A binder for this site on the plasmid stabilization protein from Devosia faces a mixed surface. Arginines and acidic residues lie among nonpolar and aromatic side chains, so covering the greasy parts risks burying a charge without a partner. Every structure and binding effect described here is computed, not measured.

Target: MPLKIKRLPLARADRLDIWLHIAADNISAADRLTDRLDEIVHRLSEFPEAGPSRPELGAGIRLYPVDNFLIFYRVAGDAIEIVRILHAARDITPDLLSD

Starting antibody Fv: VH: EVKLVESEGGLVQPGSSMKFSCTASGFNLELFMMAWVRQVPGKGLEWVANIFVLGDGKDYLDSLKSRFIISRDNAKNILYLQMSSLKSEDTATYYCARQDISLGMEYWGQGTTLTVSS VL: DIVMTQSQKFMSTSVGDRVSVTCKASQNIGYFVAWYQQKPGQSPKALIYSASYLHSGVPDRFTGSGSGTDFTLTINNVQSEDLAYFCQQDYNLRSTFGGGTKLEIK

Predicted structure:
């Protein structure tokens, strides 16, 4: 049974920011990437162990790479929480993943 | 550049064991699921096994799970396939591949050939 | 296991033609189909993911379509090469492949 999907406020903002940044040059590419991010979130709800654990970034934190971005998530009860979606070249620290 | 290189293949007798390695470069193995796929000459592709990022989940083609073991050494960026009790029907070219939960198998090694013959 | 069936093992065609390679899944697998091209003596090359999306660097003469159980790879402007095409499901991560379809250029 797939987990429920909860997109935390910063993850929702991250997704929009990614779309806006890419859509400034290419709306179709922005749509394709965000569609792919949404599909990966759905697949992670079915296979939550697909991404590696990163406990140094926070309890229960896992990540999954999608192109040049990382989806940060954790399992919380019957839900998968999407915490952030950040560019892979960015310095990722625990405070970026704080609620 | 993403690159996957399988270890050298060989000719072995039935009942023998063989271990393939697959060395990854251009990406961190620890971030990705990996798979082994084999191909009998002139025939189609057959999935052999896959393994989750920490080695905590493994799955196999049902007919192979008693004889084949997939494993990984993330520190060395190497994927392994241990094959035992080899049979003539295991004769194939073996590929390692990087598996994605959405893209399928985007990157493949060059392949390594196992021949099991008396 | 989910069976992927490519009913035509060989298809005769000519350079410049439009060819459709089909693949049927034994159960509904949504959009979780990939297509691969393989040249003799080489490893497979990924063409299509999620039924219809092109991998980077793949020419747009390749088109993927379908959902559920019936999937099609359409090849426009067939080139003069001895190539095979395979479908793959990855719905449950226990990947299975179609038997392949080889184009024979006449």
């Amino acid at each position: 049974m797939p987990l429920k999907i909860k997109r935390l406020p910063l993850a929702r903002a991250d997704r929009l920011d990614i779309w806006l940044h890419i859509a400034a040059d290419n709306i179709s590419a922005a749509d394709r990437l965000t569609d792919r991010l949404d599909e990966i979130v759905h697949r992670l709800s079915e296979f939550p162990e697909a991404g590696p654990s990163r406990p140094e970034l926070g309890a229960g934190i896992r990540l999954y790479p999608v192109d040049n971005f990382l989806i940060f998530y954790r399992v919380a009860g019957d839900a998968i929480e999407i915490v952030r979606i950040l560019h892979a070249a960015r310095d990722i620290t625990p405070d970026l993943l704080s609620d | 550049e993403v690159k996957l290189v399988e270890s050298e293949g060989g000719l072995v007798q039935p009942g023998s064991s063989m271990k393939f390695s697959c060395t990854a470069s251009g990406f961190n193995l620890e971030l990705f699921m990996m798979a082994w796929v084999r191909q009998v000459p002139g025939k189609g592709l057959e999935w052999v096994a896959n393994i989750f990022v920490l080695g905590d989940g493994k799955d196999y083609l049902d007919s192979l799970k008693s004889r084949f073991i997939i494993s990984r050494d993330n520190a060395k960026n190497i994927l392994y396939l241990q094959m035992s009790s080899l049979k003539s029907e295991d004769t194939a070219t073996y590929y390692c591949a990087r598996q994605d939960i959405s893209l399928g198998m985007e990157y493949w090694g060059q392949g390594t050939t196992l021949t099991v013959s008396s | 296991d989910i069976v992927m069936t490519q009913s035509q093992k060989f298809m005769s065609t000519s350079v410049g033609d439009r060819v459709s390679v089909t693949c049927k899944a034994s159960q509904n697998i949504g959009y979780f189909v990939a297509w691969y091209q393989q040249k003799p003596g080489q490893s497979p090359k990924a063409l299509i993911y999620s039924a219809s999306y092109l991998h980077s660097g793949v020419p747009d003469r390749f088109t993927g379509s379908g959902s559920g159980t019936d999937f099609t790879l359409t090849i426009n402007n067939v080139q003069s090469e001895d190539l095979a095409y395979f479908c793959q499901q990855d719905y449950n991560l226990r990947s299975t492949f179609g038997g392949g379809t080889k184009l024979e250029i006449k």

Numbering runs sequentially along each chain. Antibody residues are labelled heavy-chain or light-chain, and all others belong to the target. Each round mutates the parent sequence, meaning the best design so far.

## Round 1

After heavy-chain D100L, S102D and L103V, all in CDR-H3, the predicted interface is plausibly less stable. Heavy-chain D102 gains a salt bridge to R36, but the leucine cannot keep the aspartate's hydrogen bond to Y64, and the valine only grazes R36. Heavy-chain E30 also loses its salt bridge to R54, and heavy-chain I101 its backbone bond to R43. These losses seem to outweigh the gains.

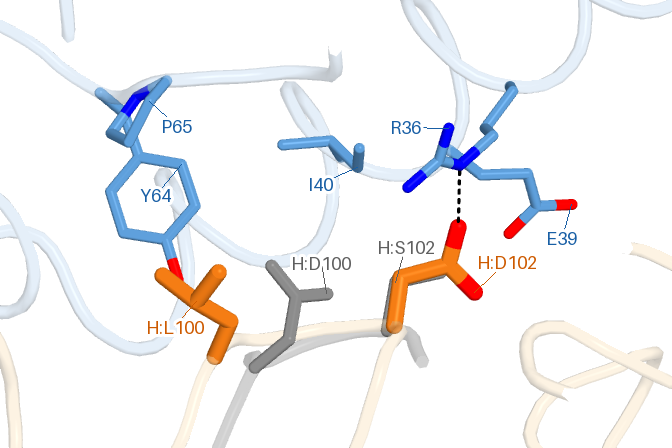
Heavy-chain S102D and D100L near R36, I40 and Y64, with old side chains gray, new ones orange and target residues blue. Throughout, dashed lines are the polar contacts of just the one model drawn; only those that persist from model to model count as bonds in the text.

## Round 2

Heavy-chain S102P with light-chain G30D is a large predicted regression from the parent sequence. The serine lay against I40, the CDR-L1 glycine had no lasting contact, and the variant cannot be placed reliably. Proline may distort CDR-H3, though either mutation could be responsible.

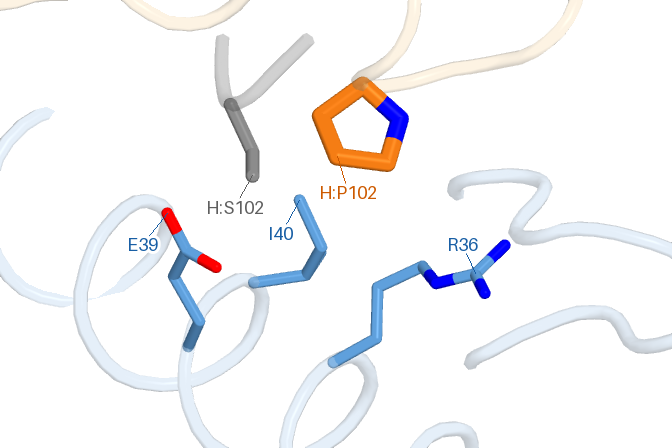
Heavy-chain S102P near R36, E39 and I40.

## Round 3

Probably, heavy-chain E30R and F32Y in CDR-H1 leave the modelled antibody binding less tightly. Tyrosine rests on P65 as phenylalanine did. Arginine, however, cannot replace glutamate's salt bridge to R54 and merely brushes P52, making the charge reversal the likelier cause.

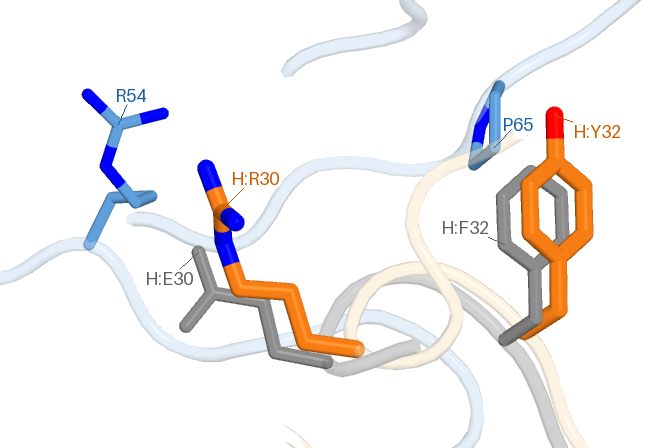
Heavy-chain E30R and F32Y beside R54 and P65.

## Round 4

Applied to the parent sequence, heavy-chain F32Y, F52G and L103G are predicted to be roughly binding-neutral. The P65 contact survives, while the glycines give up contacts with E49 and R36, respectively. Light-chain Y53 gains a hydrogen bond to D35, which may compensate. The parent sequence stays.

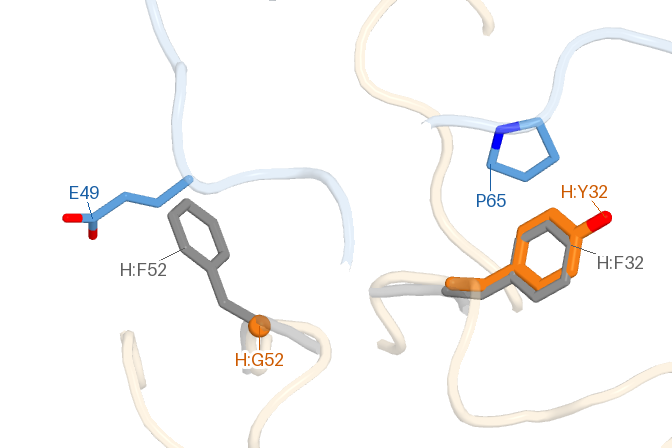
Heavy-chain F32Y and F52G near P65 and E49.

## Round 5

The computed interface after heavy-chain E30F, F32I and V53Y is plausibly far less stable. The original residues paired with R54, covered P65, and lay against A50 and P52, respectively. No dependable pose emerges, so lost charge and crowding by the CDR-H2 tyrosine are only possible explanations.

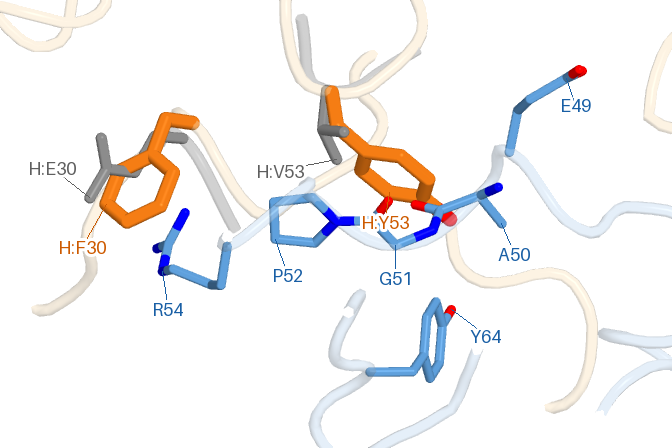
Heavy-chain V53Y and E30F, overlaid on the parent's pose, near A50, P52 and R54.

## Round 6

Light-chain F32N and D90R make a predicted step back from the parent sequence. In CDR-L1, a ring lying against R43 gives way to a hydrogen bond. The CDR-L3 backbone bond to R43 persists, but now comes from a residue of like charge. Either change may cost something, as may the loss of heavy-chain E30's salt bridge.

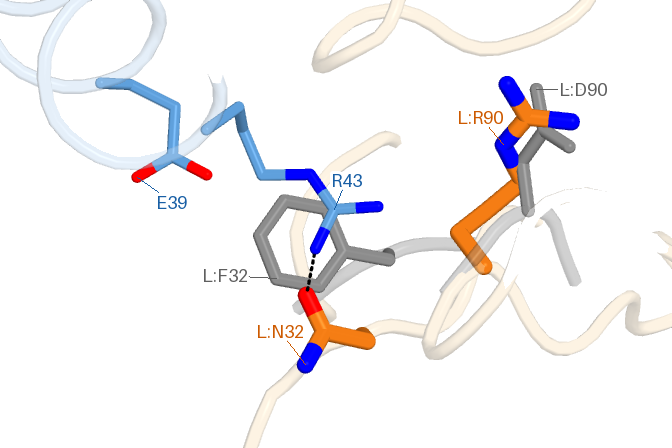
Light-chain F32N and D90R near E39 and R43.

## Round 7

Heavy-chain F52H and light-chain N92Y probably leave the modelled antibody binding much less tightly. The phenylalanine touched E49, and the CDR-L3 asparagine skimmed F47. The variant's placement is uncertain, and these modest contacts do not explain so large an effect.

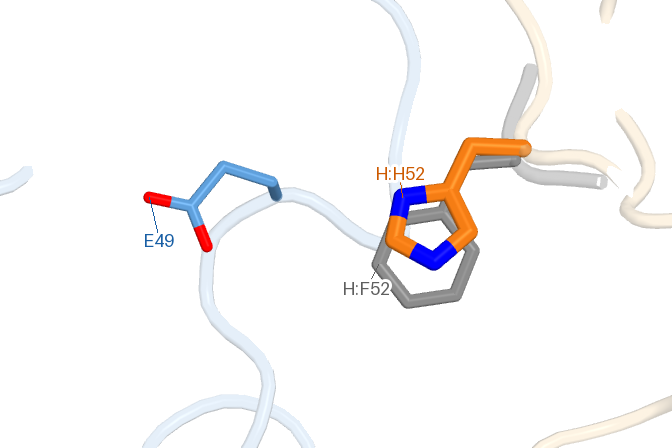
Heavy-chain F52H beside E49.

## Round 8

Together, heavy-chain D56N and D100T and light-chain Y53M strongly disfavor predicted binding. Heavy-chain D56 had no persistent contact, light-chain Y53 grazed D35, and heavy-chain D100 hydrogen-bonded to Y64. Losing that carboxylate is a reasonable suspect, but there is no trustworthy pose to check.

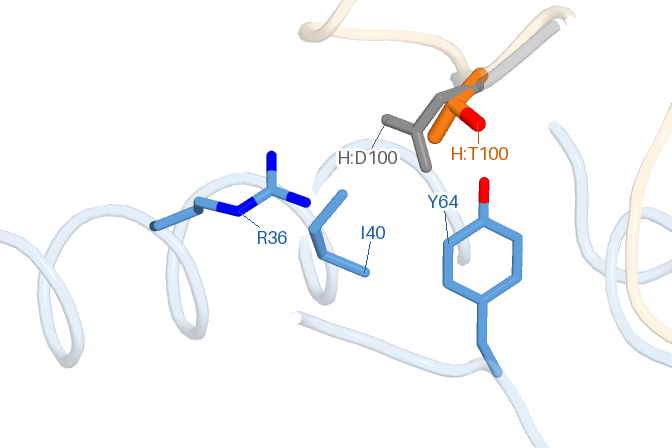
Heavy-chain D100T, overlaid on the parent's pose, near R36, I40 and Y64.

## Round 9

With heavy-chain M33T and I101S, the modelled interface is plausibly much less stable. The methionine only brushed A50, whereas the isoleucine nestled among I40, R43, L44, A50 and Y64. The variant finds no convincing position, perhaps because small, polar serine cannot fill that largely nonpolar pocket.

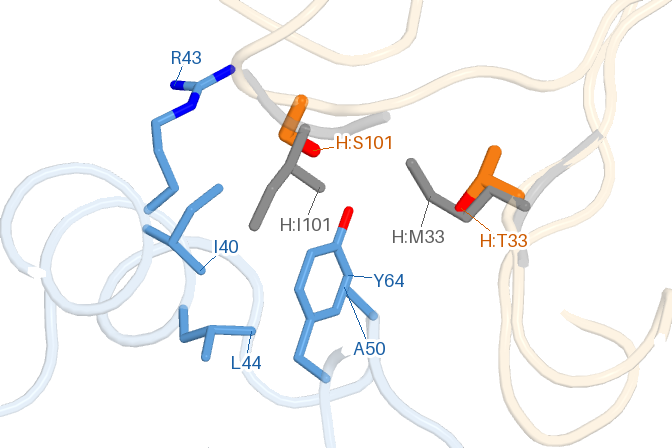
Heavy-chain I101S and M33T, overlaid on the parent's pose, near I40, R43, L44, A50 and Y64.

## Round 10

Heavy-chain L103Q with light-chain D90E brings essentially no predicted change from the parent sequence, which is retained. Glutamine keeps leucine's contact with R36 and adds a hydrogen bond, while heavy-chain S102 slips off I40. The light-chain bond to R43 survives, as suits an interaction made through the backbone.

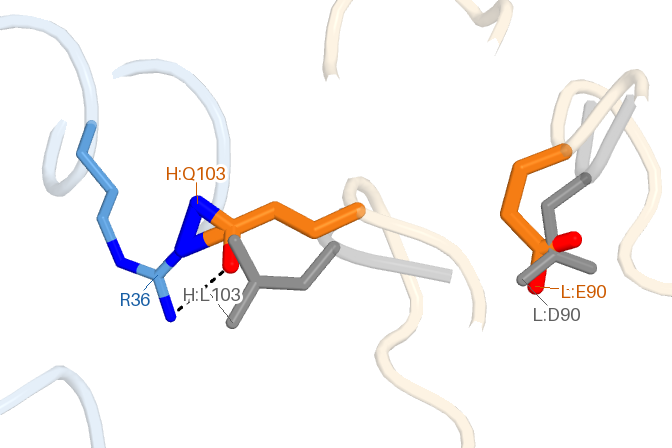
Heavy-chain L103Q and light-chain D90E, shown with R36.

## Round 11

Probably, heavy-chain I101L and light-chain F32Y leave the modelled antibody binding more tightly. Leucine keeps the backbone bonds to R43 and Y64 and trades contact with I40 for F47. Branching farther from the backbone may fit the pocket better. The tyrosine still lies against R43, and its share of the gain is unknown. Both mutations enter the parent sequence.

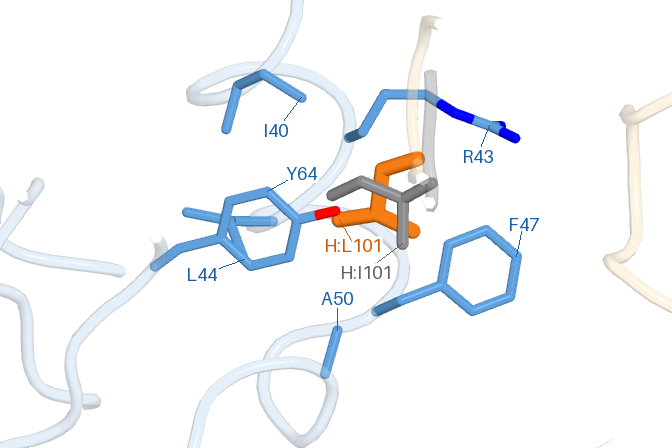
Heavy-chain I101L among I40, R43, L44, F47, A50 and Y64.

## Round 12

Applied to the parent sequence, heavy-chain F32Y, G57P and S102T favor predicted binding, and all are kept. Threonine retains serine's contacts with E39 and I40 and adds a hydrogen bond to R36. Proline reaches E49, where glycine made no regular contact, and may stiffen CDR-H2. Tyrosine simply preserves the P65 contact, so the other mutations are likelier contributors.

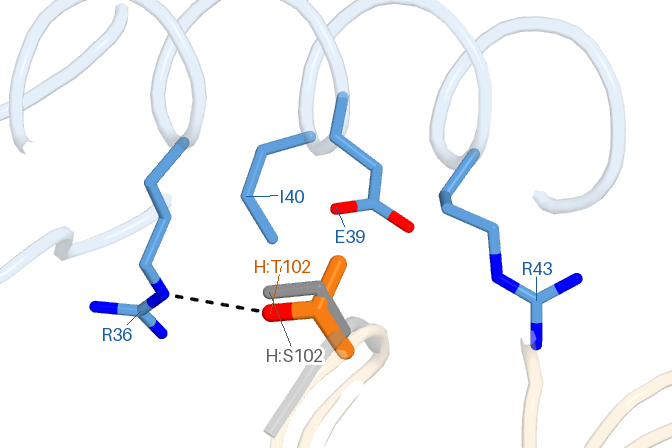
Heavy-chain S102T near R36, E39, I40 and R43.

## Round 13

After heavy-chain F52W and L54I in CDR-H2, the predicted interface is plausibly far less stable. Tryptophan meets F47, E49 and A50 as phenylalanine did, and isoleucine settles against P52 and S53, where leucine only skimmed S53 and R62. Yet heavy-chain V53 leaves A50, heavy-chain P57 leaves E49, and light-chain Y32 leaves E39. The larger ring may be displacing its neighbors.

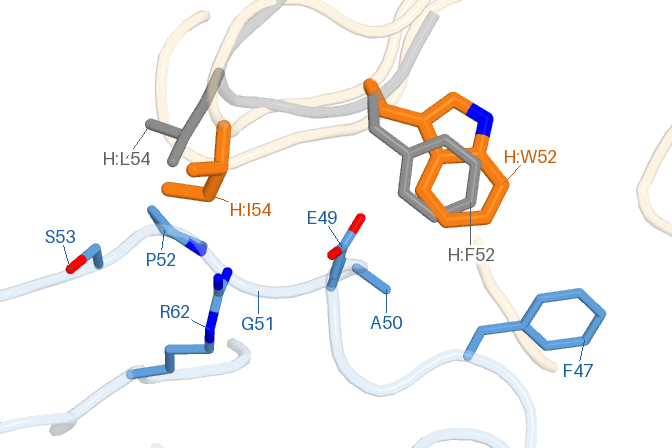
Heavy-chain F52W and L54I near F47, E49, A50, P52, S53 and R62.

## Round 14

Heavy-chain V53P and L54D give a predicted improvement on the parent sequence, and both are carried forward. Proline keeps valine's contacts along A50, G51 and P52. Replacing the loosely engaged leucine, aspartate forms a salt bridge with R62 and hydrogen bonds to the side chain and backbone of S53. This polar match likely helps, although proline may also steady the loop. Meanwhile, heavy-chain D100 settles against Y64 and heavy-chain F52 leaves F47.

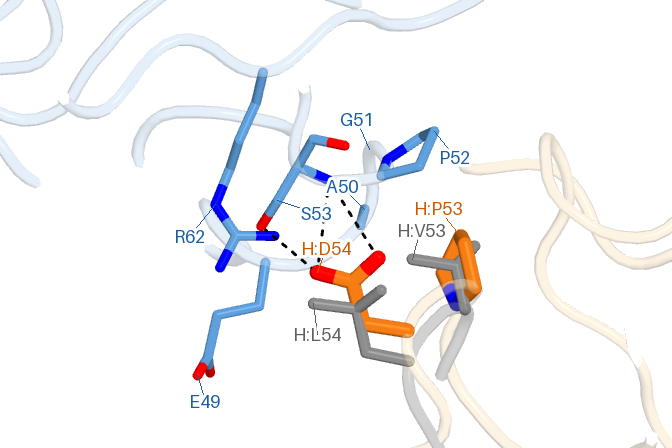
Heavy-chain V53P and L54D along A50, G51, P52, S53 and R62.

## Round 15

Heavy-chain F52G and T102S with light-chain L93R probably leave the modelled antibody binding about as tightly, so the parent sequence stands. Glycine abandons E49 and A50, serine hydrogen-bonds to E39 instead of R36, and arginine takes over leucine's contact with F47. A new bond from light-chain Y32 to H42 may offset the losses. As in round 4, the heavy-chain F52 ring appears dispensable.

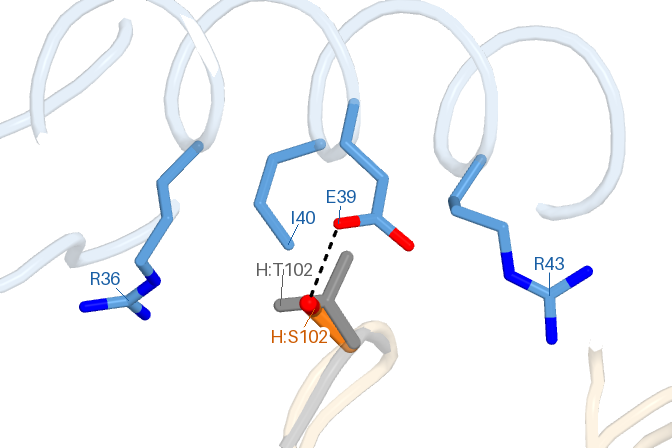
Heavy-chain T102S near R36, E39, I40 and R43.

## Round 16

Applied to the parent sequence, heavy-chain E30T and D100L with light-chain Y91F disfavor predicted binding. Threonine forfeits the R54 salt bridge. Leucine still touches Y64 but loses aspartate's hydrogen bond to it and salt bridge to R36. The light-chain backbone bond to R43 holds, while that from heavy-chain L101 breaks. Removing the acids is the likely cost.

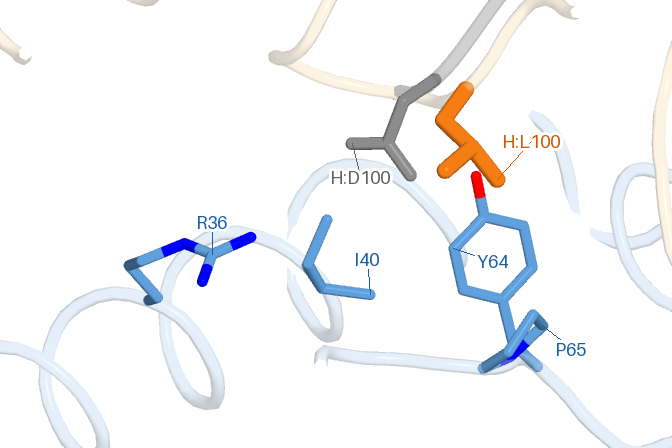
Heavy-chain D100L near R36, I40, Y64 and P65.

## The resulting design

The best design comes from round 14 and is predicted, with a confidently modelled interface, to bind far better than the start. It carries heavy-chain F32Y, V53P, L54D, G57P, I101L and S102T, plus light-chain F32Y.

Final sequence: VH: EVKLVESEGGLVQPGSSMKFSCTASGFNLELYMMAWVRQVPGKGLEWVANIFPDGDPKDYLDSLKSRFIISRDNAKNILYLQMSSLKSEDTATYYCARQDLTLGMEYWGQGTTLTVSS VL: DIVMTQSQKFMSTSVGDRVSVTCKASQNIGYYVAWYQQKPGQSPKALIYSASYLHSGVPDRFTGSGSGTDFTLTINNVQSEDLAYFCQQDYNLRSTFGGGTKLEIK

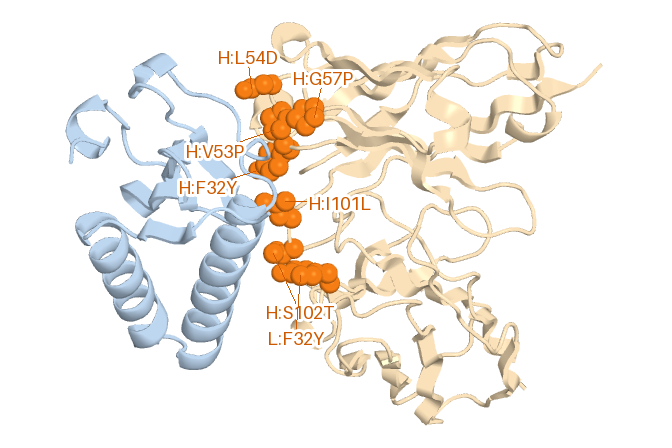
The whole final complex, with the target pale blue, the antibody pale orange and side chains that differ from the start as orange spheres.

## What the target wants

The predictions favor a nonpolar anchor surrounded by matched charges. Leucine at heavy-chain 101 fills the pocket formed by R43, L44, F47, A50 and Y64. Acids at heavy-chain 30, 54 and 100 pair with R54, R62 and R36, respectively, and the last also bonds to Y64.

Around these, the models favor a small hydroxyl side chain at heavy-chain 102, compact prolines at heavy-chain 53 and 57, and aromatic rings at heavy-chain 32 against P65 and light-chain 32 against R43. Light-chain 90 and 91 hold R43 through their backbones, while heavy-chain 103 tolerates small or polar replacements.

The predictions argue against removing the acids at heavy-chain 30 and 100, putting a small polar residue at heavy-chain 101 or proline at heavy-chain 102, and adding bulk at heavy-chain 52 or 53. Because every round combines mutations, each of these preferences remains an inference.